Researcher: The target is a glycosyltransferase 2-like domain-containing protein: MTDVICIPTLKRYDLLCRLCLALTQGKDPVDSSNIIIIDNGGSLLESLCWRQISSFFTLKKPEVIIPSENLGVAGSWNYFVKNFGRCVIANDDVVFSRQVLQCFRWASMAYPNTVIFENDDPVGGFSTFLVNRPELWLEMGGFDELLNPAYFEDNDCRRRLLLAGNPSRTIPLTGWRHDNSSTLLASDESYKRMHWCLYKRNRAYYHLKWGGYPGHEIYQTPFGI

The starting nanobody, numbered sequentially along its chain, is: QVQLVESGGGLVQAGGSLRLSCAASRSITDFGVMGWYRQAPGKQRELVADINGDGWTDYADSVKGRFTIARDNAKNTAYLQMNSLKPEDTAVYYCNAVVFGRPRRELWGQGTQVTVSS

Modelled complex:
Amino acid sequence: MTDVICIPTLKRYDLLCRLCLALTQGKDPVDSSNIIIIDNGGSLLESLCWRQISSFFTLKKPEVIIPSENLGVAGSWNYFVKNFGRCVIANDDVVFSRQVLQCFRWASMAYPNTVIFENDDPVGGFSTFLVNRPELWLEMGGFDELLNPAYFEDNDCRRRLLLAGNPSRTIPLTGWRHDNSSTLLASDESYKRMHWCLYKRNRAYYHLKWGGYPGHEIYQTPFGI
Amino acid sequence: QVQLVESGGGLVQAGGSLRLSCAASRSITDFGVMGWYRQAPGKQRELVADINGDGWTDYADSVKGRFTIARDNAKNTAYLQMNSLKPEDTAVYYCNAVVFGRPRRELWGQGTQVTVSS
């Protein structure tokens, strides 16, 4: 079975390039994985980074999907699940080789869990994960796209899996790294303010939906209904 | 692991003041938001105040004009100045910090008790 690796990107094409280079590494035979990129920013194919990424692959280049508008994190994740089924989803700010894909492949054969994560932080987010049972996740409604463009979509996912009696599973990933540097913190004031406002809006929505903040939810159904 | 440690809680008479401190175990320059939450027995945890990295603040209506949040990046600390305290302010107060990114990361302190007697 061919692995599908799905990566949303917005503007940090340099980080995407680093991840794509790392994905050429590993001990698997000739590239058998399909790399799918959603370019929410719309400028990837014209970028210097895309020329570099293209040069890394001699047989199968990554597929680039350019939506008509920024889908946000949850929207991009839903697109991947709906269109590619079982897939590994990774943020563009992580680095790992194809050996991590082998870890997810073996985990998918060993465990029936709907989503398999790289960490076990019960209230924190996740940046690399396998949607192992996409049909089950979509039957539950998939990711909540009202948590847009970012923030709390991952907390909502964890909460809903827990309540459904289908908790996620975590596997340790050797050779996986997350870049904690954030260009958001270095960006101009108007961009920082926009993100602070979006965070507060989504925090309020999450609290309304679950009757509490992550780790302190009290509702057993969305909105207490 | 990064830790947030609250201090400055205690017993105070109504109308009094307290200042809460939240010390981080490392630099807070990348904390996009720091905030104070509170939880009284039998009630949901509620946001009291938050402050972003640029010093912009927001407050719950119930504390507006009485409480002031501040952060001091040089000391890796956030503060909540609580004036004109009321018995209704009695709660465990929790410090929270957010590092923006994908994924967003949150840190919580263990809490400090504030008790306001009539």

Modeller: Every structure and binding outcome here is predicted rather than measured.

Researcher: How does a candidate with Phe100→Val and Arg104→Met, both in CDR3, rank against the starting nanobody?

Modeller: Far below it in predicted binding. In the parent sequence, both residues rest against target Tyr151 and Tyr199, and Arg104 also touches target Phe152 and hydrogen-bonds to Asn155. The candidate has no reliable modelled placement, so neither swap can be singled out.

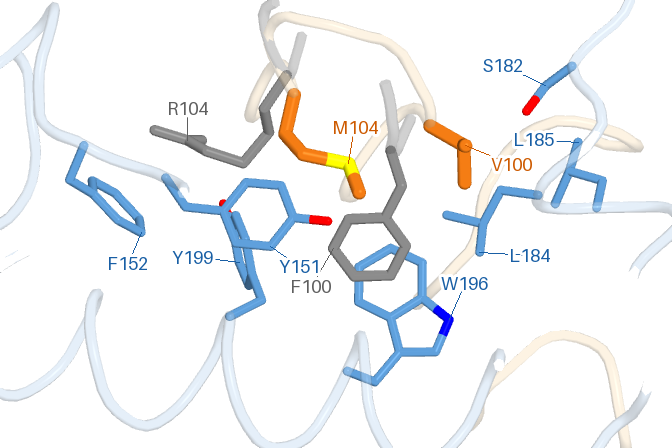
Phe100→Val and Arg104→Met near target Tyr151, Phe152 and Tyr199, with old side chains gray, new ones orange and target residues blue. Each close-up shows one of several predicted models, with close polar atoms joined by dashes; the discussion ignores those that don't recur across predictions.

Researcher: Does the binder attach better after Trp56→Tyr and Asp58→Leu in CDR2?

Modeller: No, it is predicted to attach less well. Tyr56 keeps the tryptophan's contacts with target Arg193 and Trp196. Leu58 touches target Lys200 but cannot replace the aspartate's salt bridge to it, which may explain the loss.

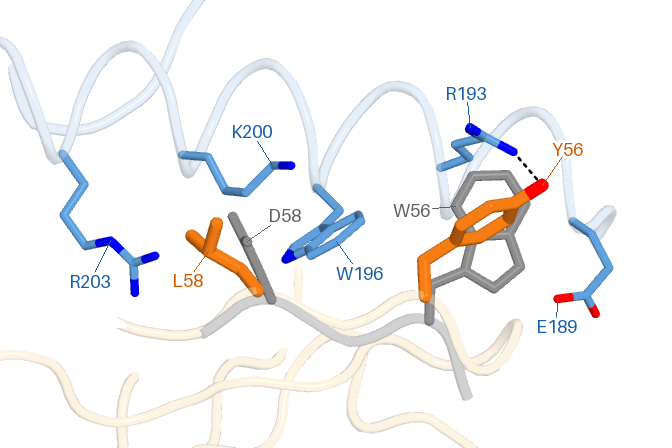
Trp56→Tyr and Asp58→Leu beside target Arg193, Trp196 and Lys200.

Researcher: Do Asn96→Ser, Phe100→Trp and Arg105→Val in CDR3 make it stick better?

Modeller: No, predicted binding stays roughly level, and the parent sequence stands. Trp100 still meets target Tyr151 and Tyr199 and adds Leu184, suggesting room for a larger ring. Binder positions 96 and 105 make little or no contact before or after.

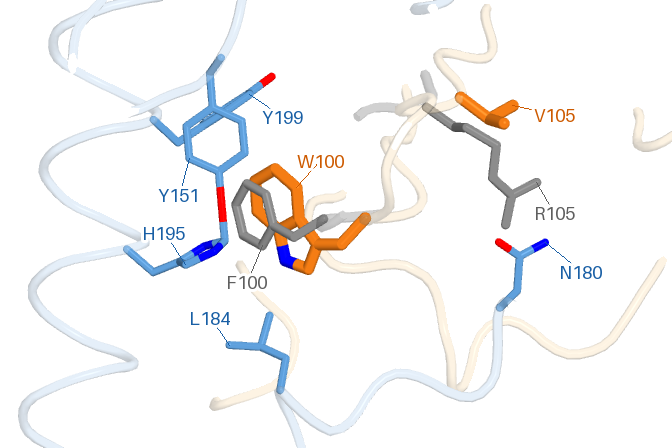
Phe100→Trp and Arg105→Val with target Tyr151, Leu184 and Tyr199.

Researcher: Do Val33→Leu, Asp54→Ala and Gly101→Met, one in each CDR, improve recognition?

Modeller: No, predicted recognition worsens sharply. Leu33 touches target Trp196 and Tyr199 as valine does, and Met101 reaches target Asn180. Ala54 gives up the salt bridge to target Lys192, a plausible cost, though the three swaps are not separated.

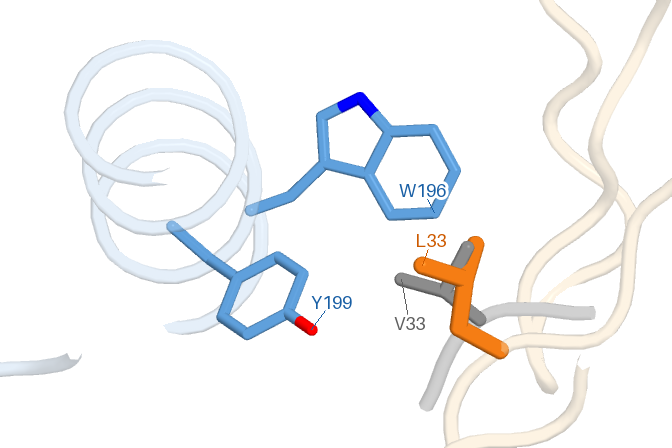
Val33→Leu beside target Trp196 and Tyr199.

Researcher: What is the net effect of Phe100→Leu, Arg104→Val and Arg105→Met?

Modeller: Essentially none on predicted binding, so they are not kept. Leu100 retains target Tyr151 and Tyr199. Val104 touches target Phe152 and hydrogen-bonds to Asn155 through its backbone, while Met105 only grazes target Val123. Apparently the binder needs neither a ring at 100 nor a charge at 104.

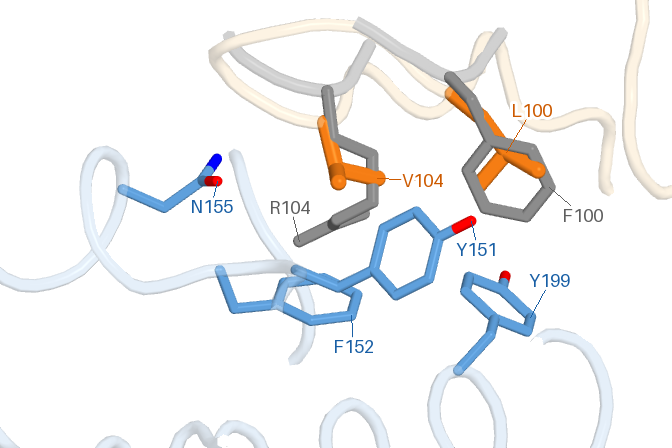
Phe100→Leu and Arg104→Val with target Tyr151, Phe152, Asn155 and Tyr199, the old binder overlaid on the new pose.

Researcher: Tell me what Thr57→Ser in CDR2 and Pro103→Thr in CDR3 do to affinity.

Modeller: They lower predicted affinity. Pro103 lies against target Gly125, Phe126, Ser127 and His178. Threonine keeps only the first two, though it adds a hydrogen bond to target Glu118. Neighbouring binder Arg102 loses target Val73 and Asn91, so proline's rigidity may help shape this loop. Ser57 loses only a glancing contact with target Trp196.

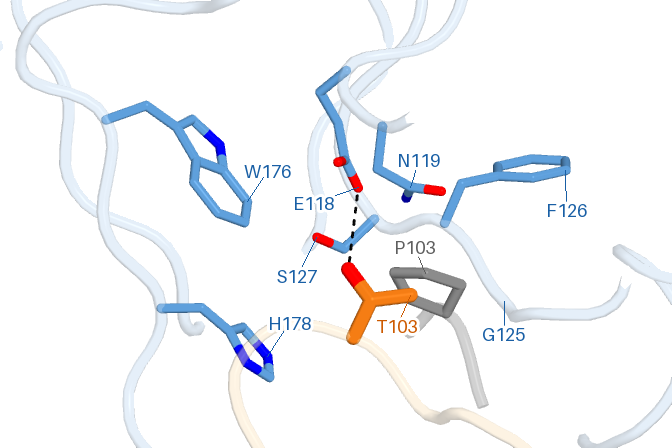
Pro103→Thr with target Glu118, Gly125, Phe126 and His178, the old binder overlaid on the new pose.

Researcher: Where does a candidate with Asp54→His, Val98→Trp and Arg104→Tyr rank?

Modeller: Far below the parent sequence in predicted binding. His54 touches target Lys192 without the salt bridge. In CDR3, Trp98 keeps target Tyr199 and adds Phe152, while Tyr104 leaves that aromatic patch for target Phe117, Gly124, Gly125 and Arg158. The binder shifts, perhaps because the two bulky rings cannot share the patch.

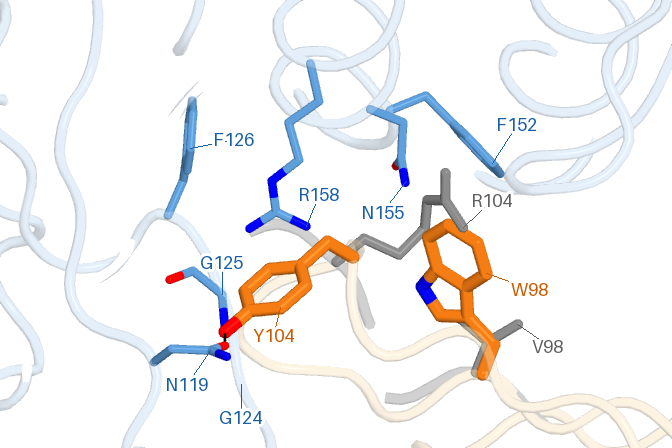
Val98→Trp and Arg104→Tyr with target Gly124, Gly125, Phe152 and Arg158, the old binder overlaid on the new pose.

Researcher: Does it attach better with Val33→Ile and Asp54→Ala?

Modeller: No, modelled attachment is weaker. Ile33 preserves the contacts with target Trp196 and Tyr199, while Ala54 again loses target Lys192. That points towards the salt bridge, although both alanine candidates also enlarge binder residue 33.

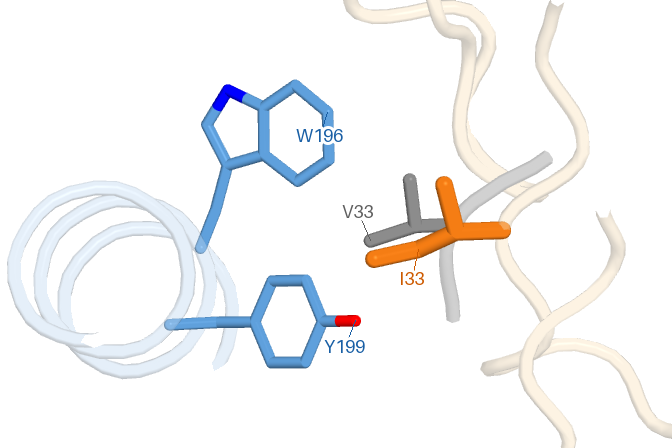
Val33→Ile beside target Trp196 and Tyr199.

Researcher: Do Asp54→Glu and Gly101→Arg make it stick better?

Modeller: Yes, predicted binding improves, and this becomes the parent sequence. Glu54 keeps the salt bridge to target Lys192, now packs against that lysine, and avoids the aspartate's closeness to the like-charged target Glu189. Its extra methylene may place the charge better. Arg101 only brushes target His178 and Asn180, where glycine skims Tyr151, but it could also contribute.

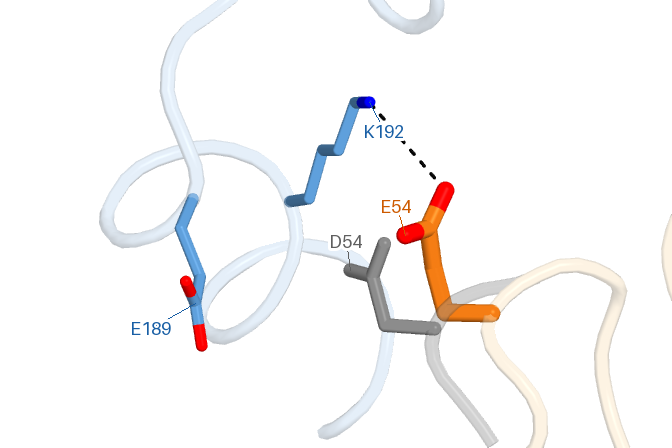
Asp54→Glu beside target Glu189 and Lys192.

Researcher: Do Glu54→Lys and Trp56→Phe improve recognition?

Modeller: No, predicted recognition is much worse. Lys54 puts a positive charge beside target Lys192, probably turning attraction into repulsion. Phe56 keeps target Lys192, Arg193 and Trp196 but loses the contact that tryptophan now makes with target Glu189.

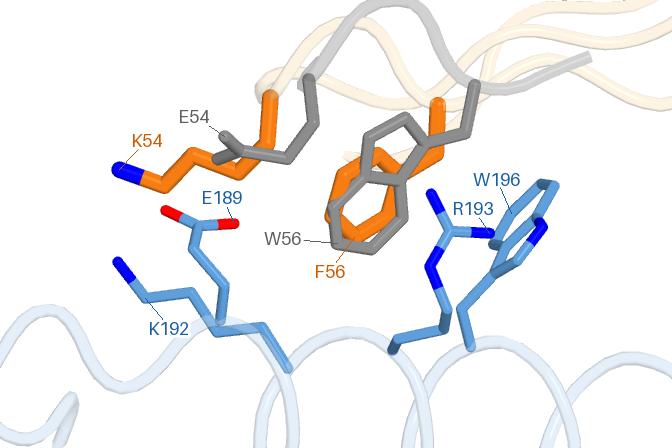
Glu54→Lys and Trp56→Phe with target Glu189, Lys192, Arg193 and Trp196.

Researcher: What is the net effect of Phe100→Tyr and Arg104→Ile?

Modeller: No clear change in predicted binding, so the parent sequence stays. Tyr100 keeps target Tyr151 and Tyr199 and adds Leu184. Binder Arg104 by now forms a salt bridge with target Asp154. In a shifted pose, Ile104 instead lies against target Tyr151, Phe152 and Tyr199, so nonpolar packing may offset the lost charge pair.

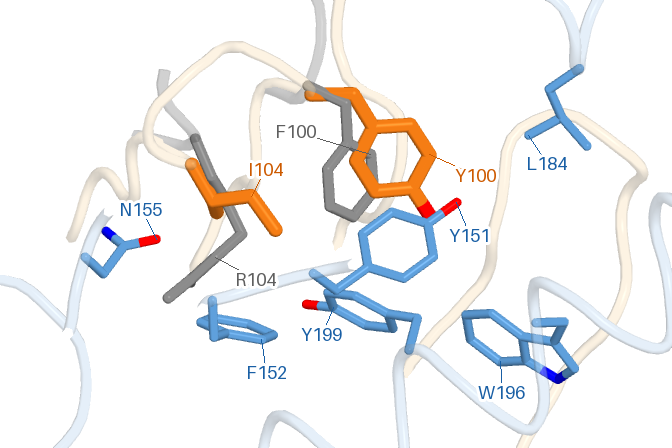
Phe100→Tyr and Arg104→Ile with target Tyr151, Phe152, Leu184 and Tyr199, the old binder overlaid on the new pose.

Researcher: What do Asn52→Asp, Asp58→Tyr and Arg102→Leu do to affinity?

Modeller: They greatly lower predicted affinity. In the parent sequence, Asn52 in CDR2 touches target Trp196, Asp58 pairs with target Lys200, and Arg102 grazes target His178 and Asn180. Removing the acid at 58 again accompanies a loss, but without a dependable modelled complex the cause stays open.

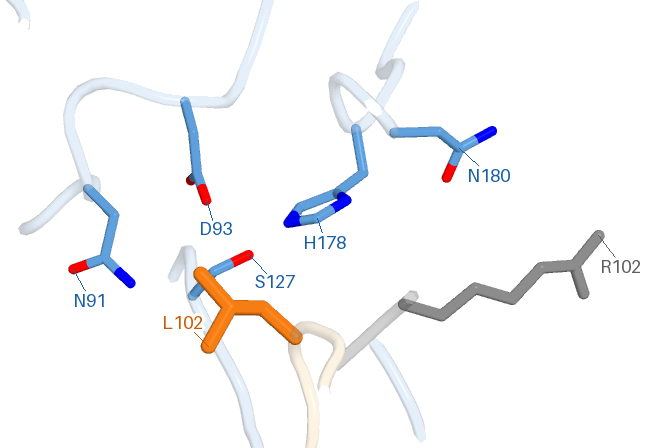
Arg102→Leu with target Asn91, His178 and Asn180, the candidate overlaid on the earlier pose.

Researcher: How does a candidate with Trp56→Tyr and Arg104→Met rank?

Modeller: Above the parent sequence in predicted binding, and both swaps carry forward. Tyr56 keeps target Lys192, Arg193 and Trp196 and now hydrogen-bonds to the side chain and backbone of target Glu189. Met104 trades the salt bridge with target Asp154 for packing against Tyr151 and Phe152, rings that suit a flexible nonpolar chain, while its backbone bonds to target Asn155. The pose shifts too. Each swap appears earlier in a losing candidate, so its companions or the surrounding sequence seem to matter.

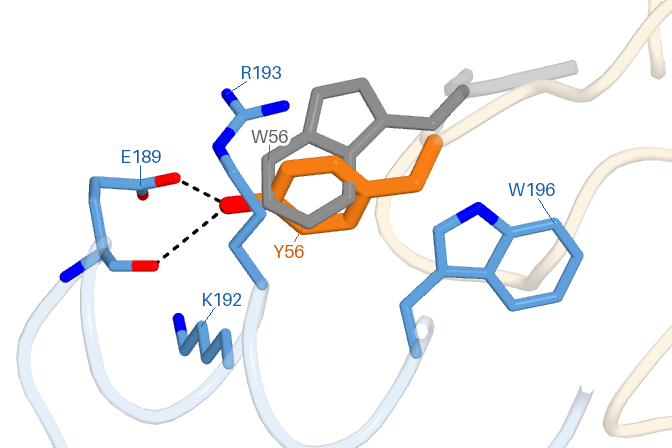
Trp56→Tyr beside target Glu189, Lys192, Arg193 and Trp196.

Researcher: Does it attach better after Asp50→Val, Arg101→Val and Pro103→Leu?

Modeller: No, it is expected to attach far less well. In the parent sequence, Asp50 in CDR2 pairs with target Lys200, Arg101 pairs with target Asp121, and Pro103 sits against target Asn155 and Arg158. Losing two salt bridges and the proline could explain this, but the candidate yields no trustworthy pose to check.

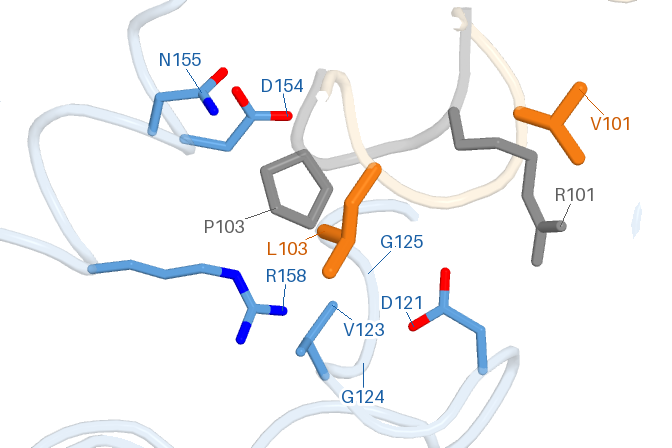
Arg101→Val and Pro103→Leu with target Asp121, Asn155 and Arg158, the candidate overlaid on the earlier pose.

Researcher: Do Thr29→Leu and Phe31→Ile in CDR1, with Glu106→Phe in CDR3, make it stick better?

Modeller: Yes, predicted binding improves, and all three are kept. Phe106 gives up the glutamate's salt bridge to target Arg203, retains target Tyr213 and Pro214, and adds Phe152. Binder Asp50 and Asp58 now pair with that arginine instead. Neither CDR1 position makes steady contact before or after, so the new ring is the likeliest contributor, though it is not tested alone.

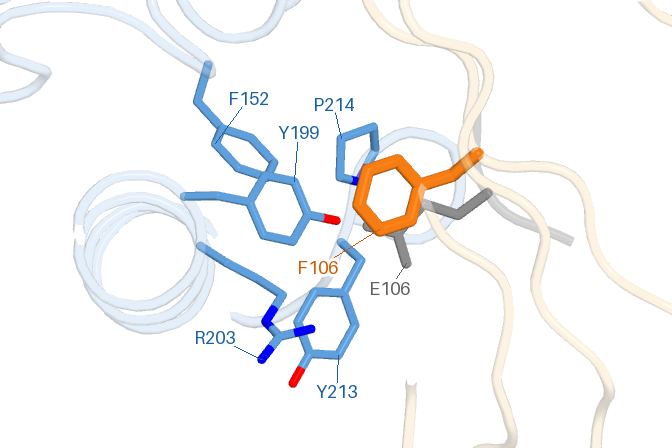
Glu106→Phe among target Phe152, Arg203, Tyr213 and Pro214.

Researcher: Which design is best overall?

Modeller: The one combining Thr29→Leu, Phe31→Ile, Asp54→Glu, Trp56→Tyr, Gly101→Arg, Arg104→Met and Glu106→Phe. It is predicted to bind far better than the start, with a confidently modelled interface: QVQLVESGGGLVQAGGSLRLSCAASRSILDIGVMGWYRQAPGKQRELVADINGEGYTDYADSVKGRFTIARDNAKNTAYLQMNSLKPEDTAVYYCNAVVFRRPMRFLWGQGTQVTVSS

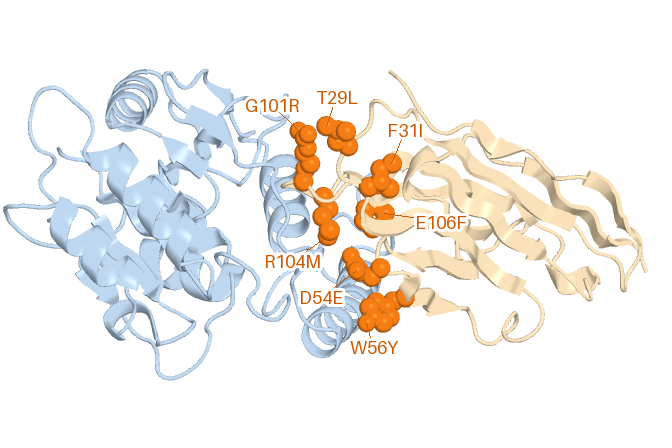
The whole final complex, with the target pale blue, the binder pale orange and side chains that differ from the start as orange spheres.

Researcher: What does this target want from a binder?

Modeller: Since the swaps come in groups, each preference is an inference. The predictions favor nonpolar cover for target Tyr151, Phe152 and Tyr199. On the binder, that means phenylalanine at 100, with leucine, tyrosine or tryptophan tolerated, and methionine at 104, with valine, isoleucine or arginine tolerated. Binder Phe106 extends this cover to target Tyr213, alongside framework Tyr37 and Trp108. Binder Pro103 rests against target Phe126, and binder Arg102 pairs with target Glu153 and Asp154.

Along the target's helical stretch from Lys192 to Arg203, they favor acids around a packed centre. Binder Glu54 meets target Lys192, binder Asp50 and Asp58 meet target Arg203, and binder Val33, Asn52 and Tyr56 surround target Trp196.

They disfavor candidates that remove those acids, put a positive charge at binder 54, enlarge Val33, or replace Arg102 or Pro103. Valine at 100, and bulky rings at both 98 and 104, also appear only in candidates predicted to bind far worse.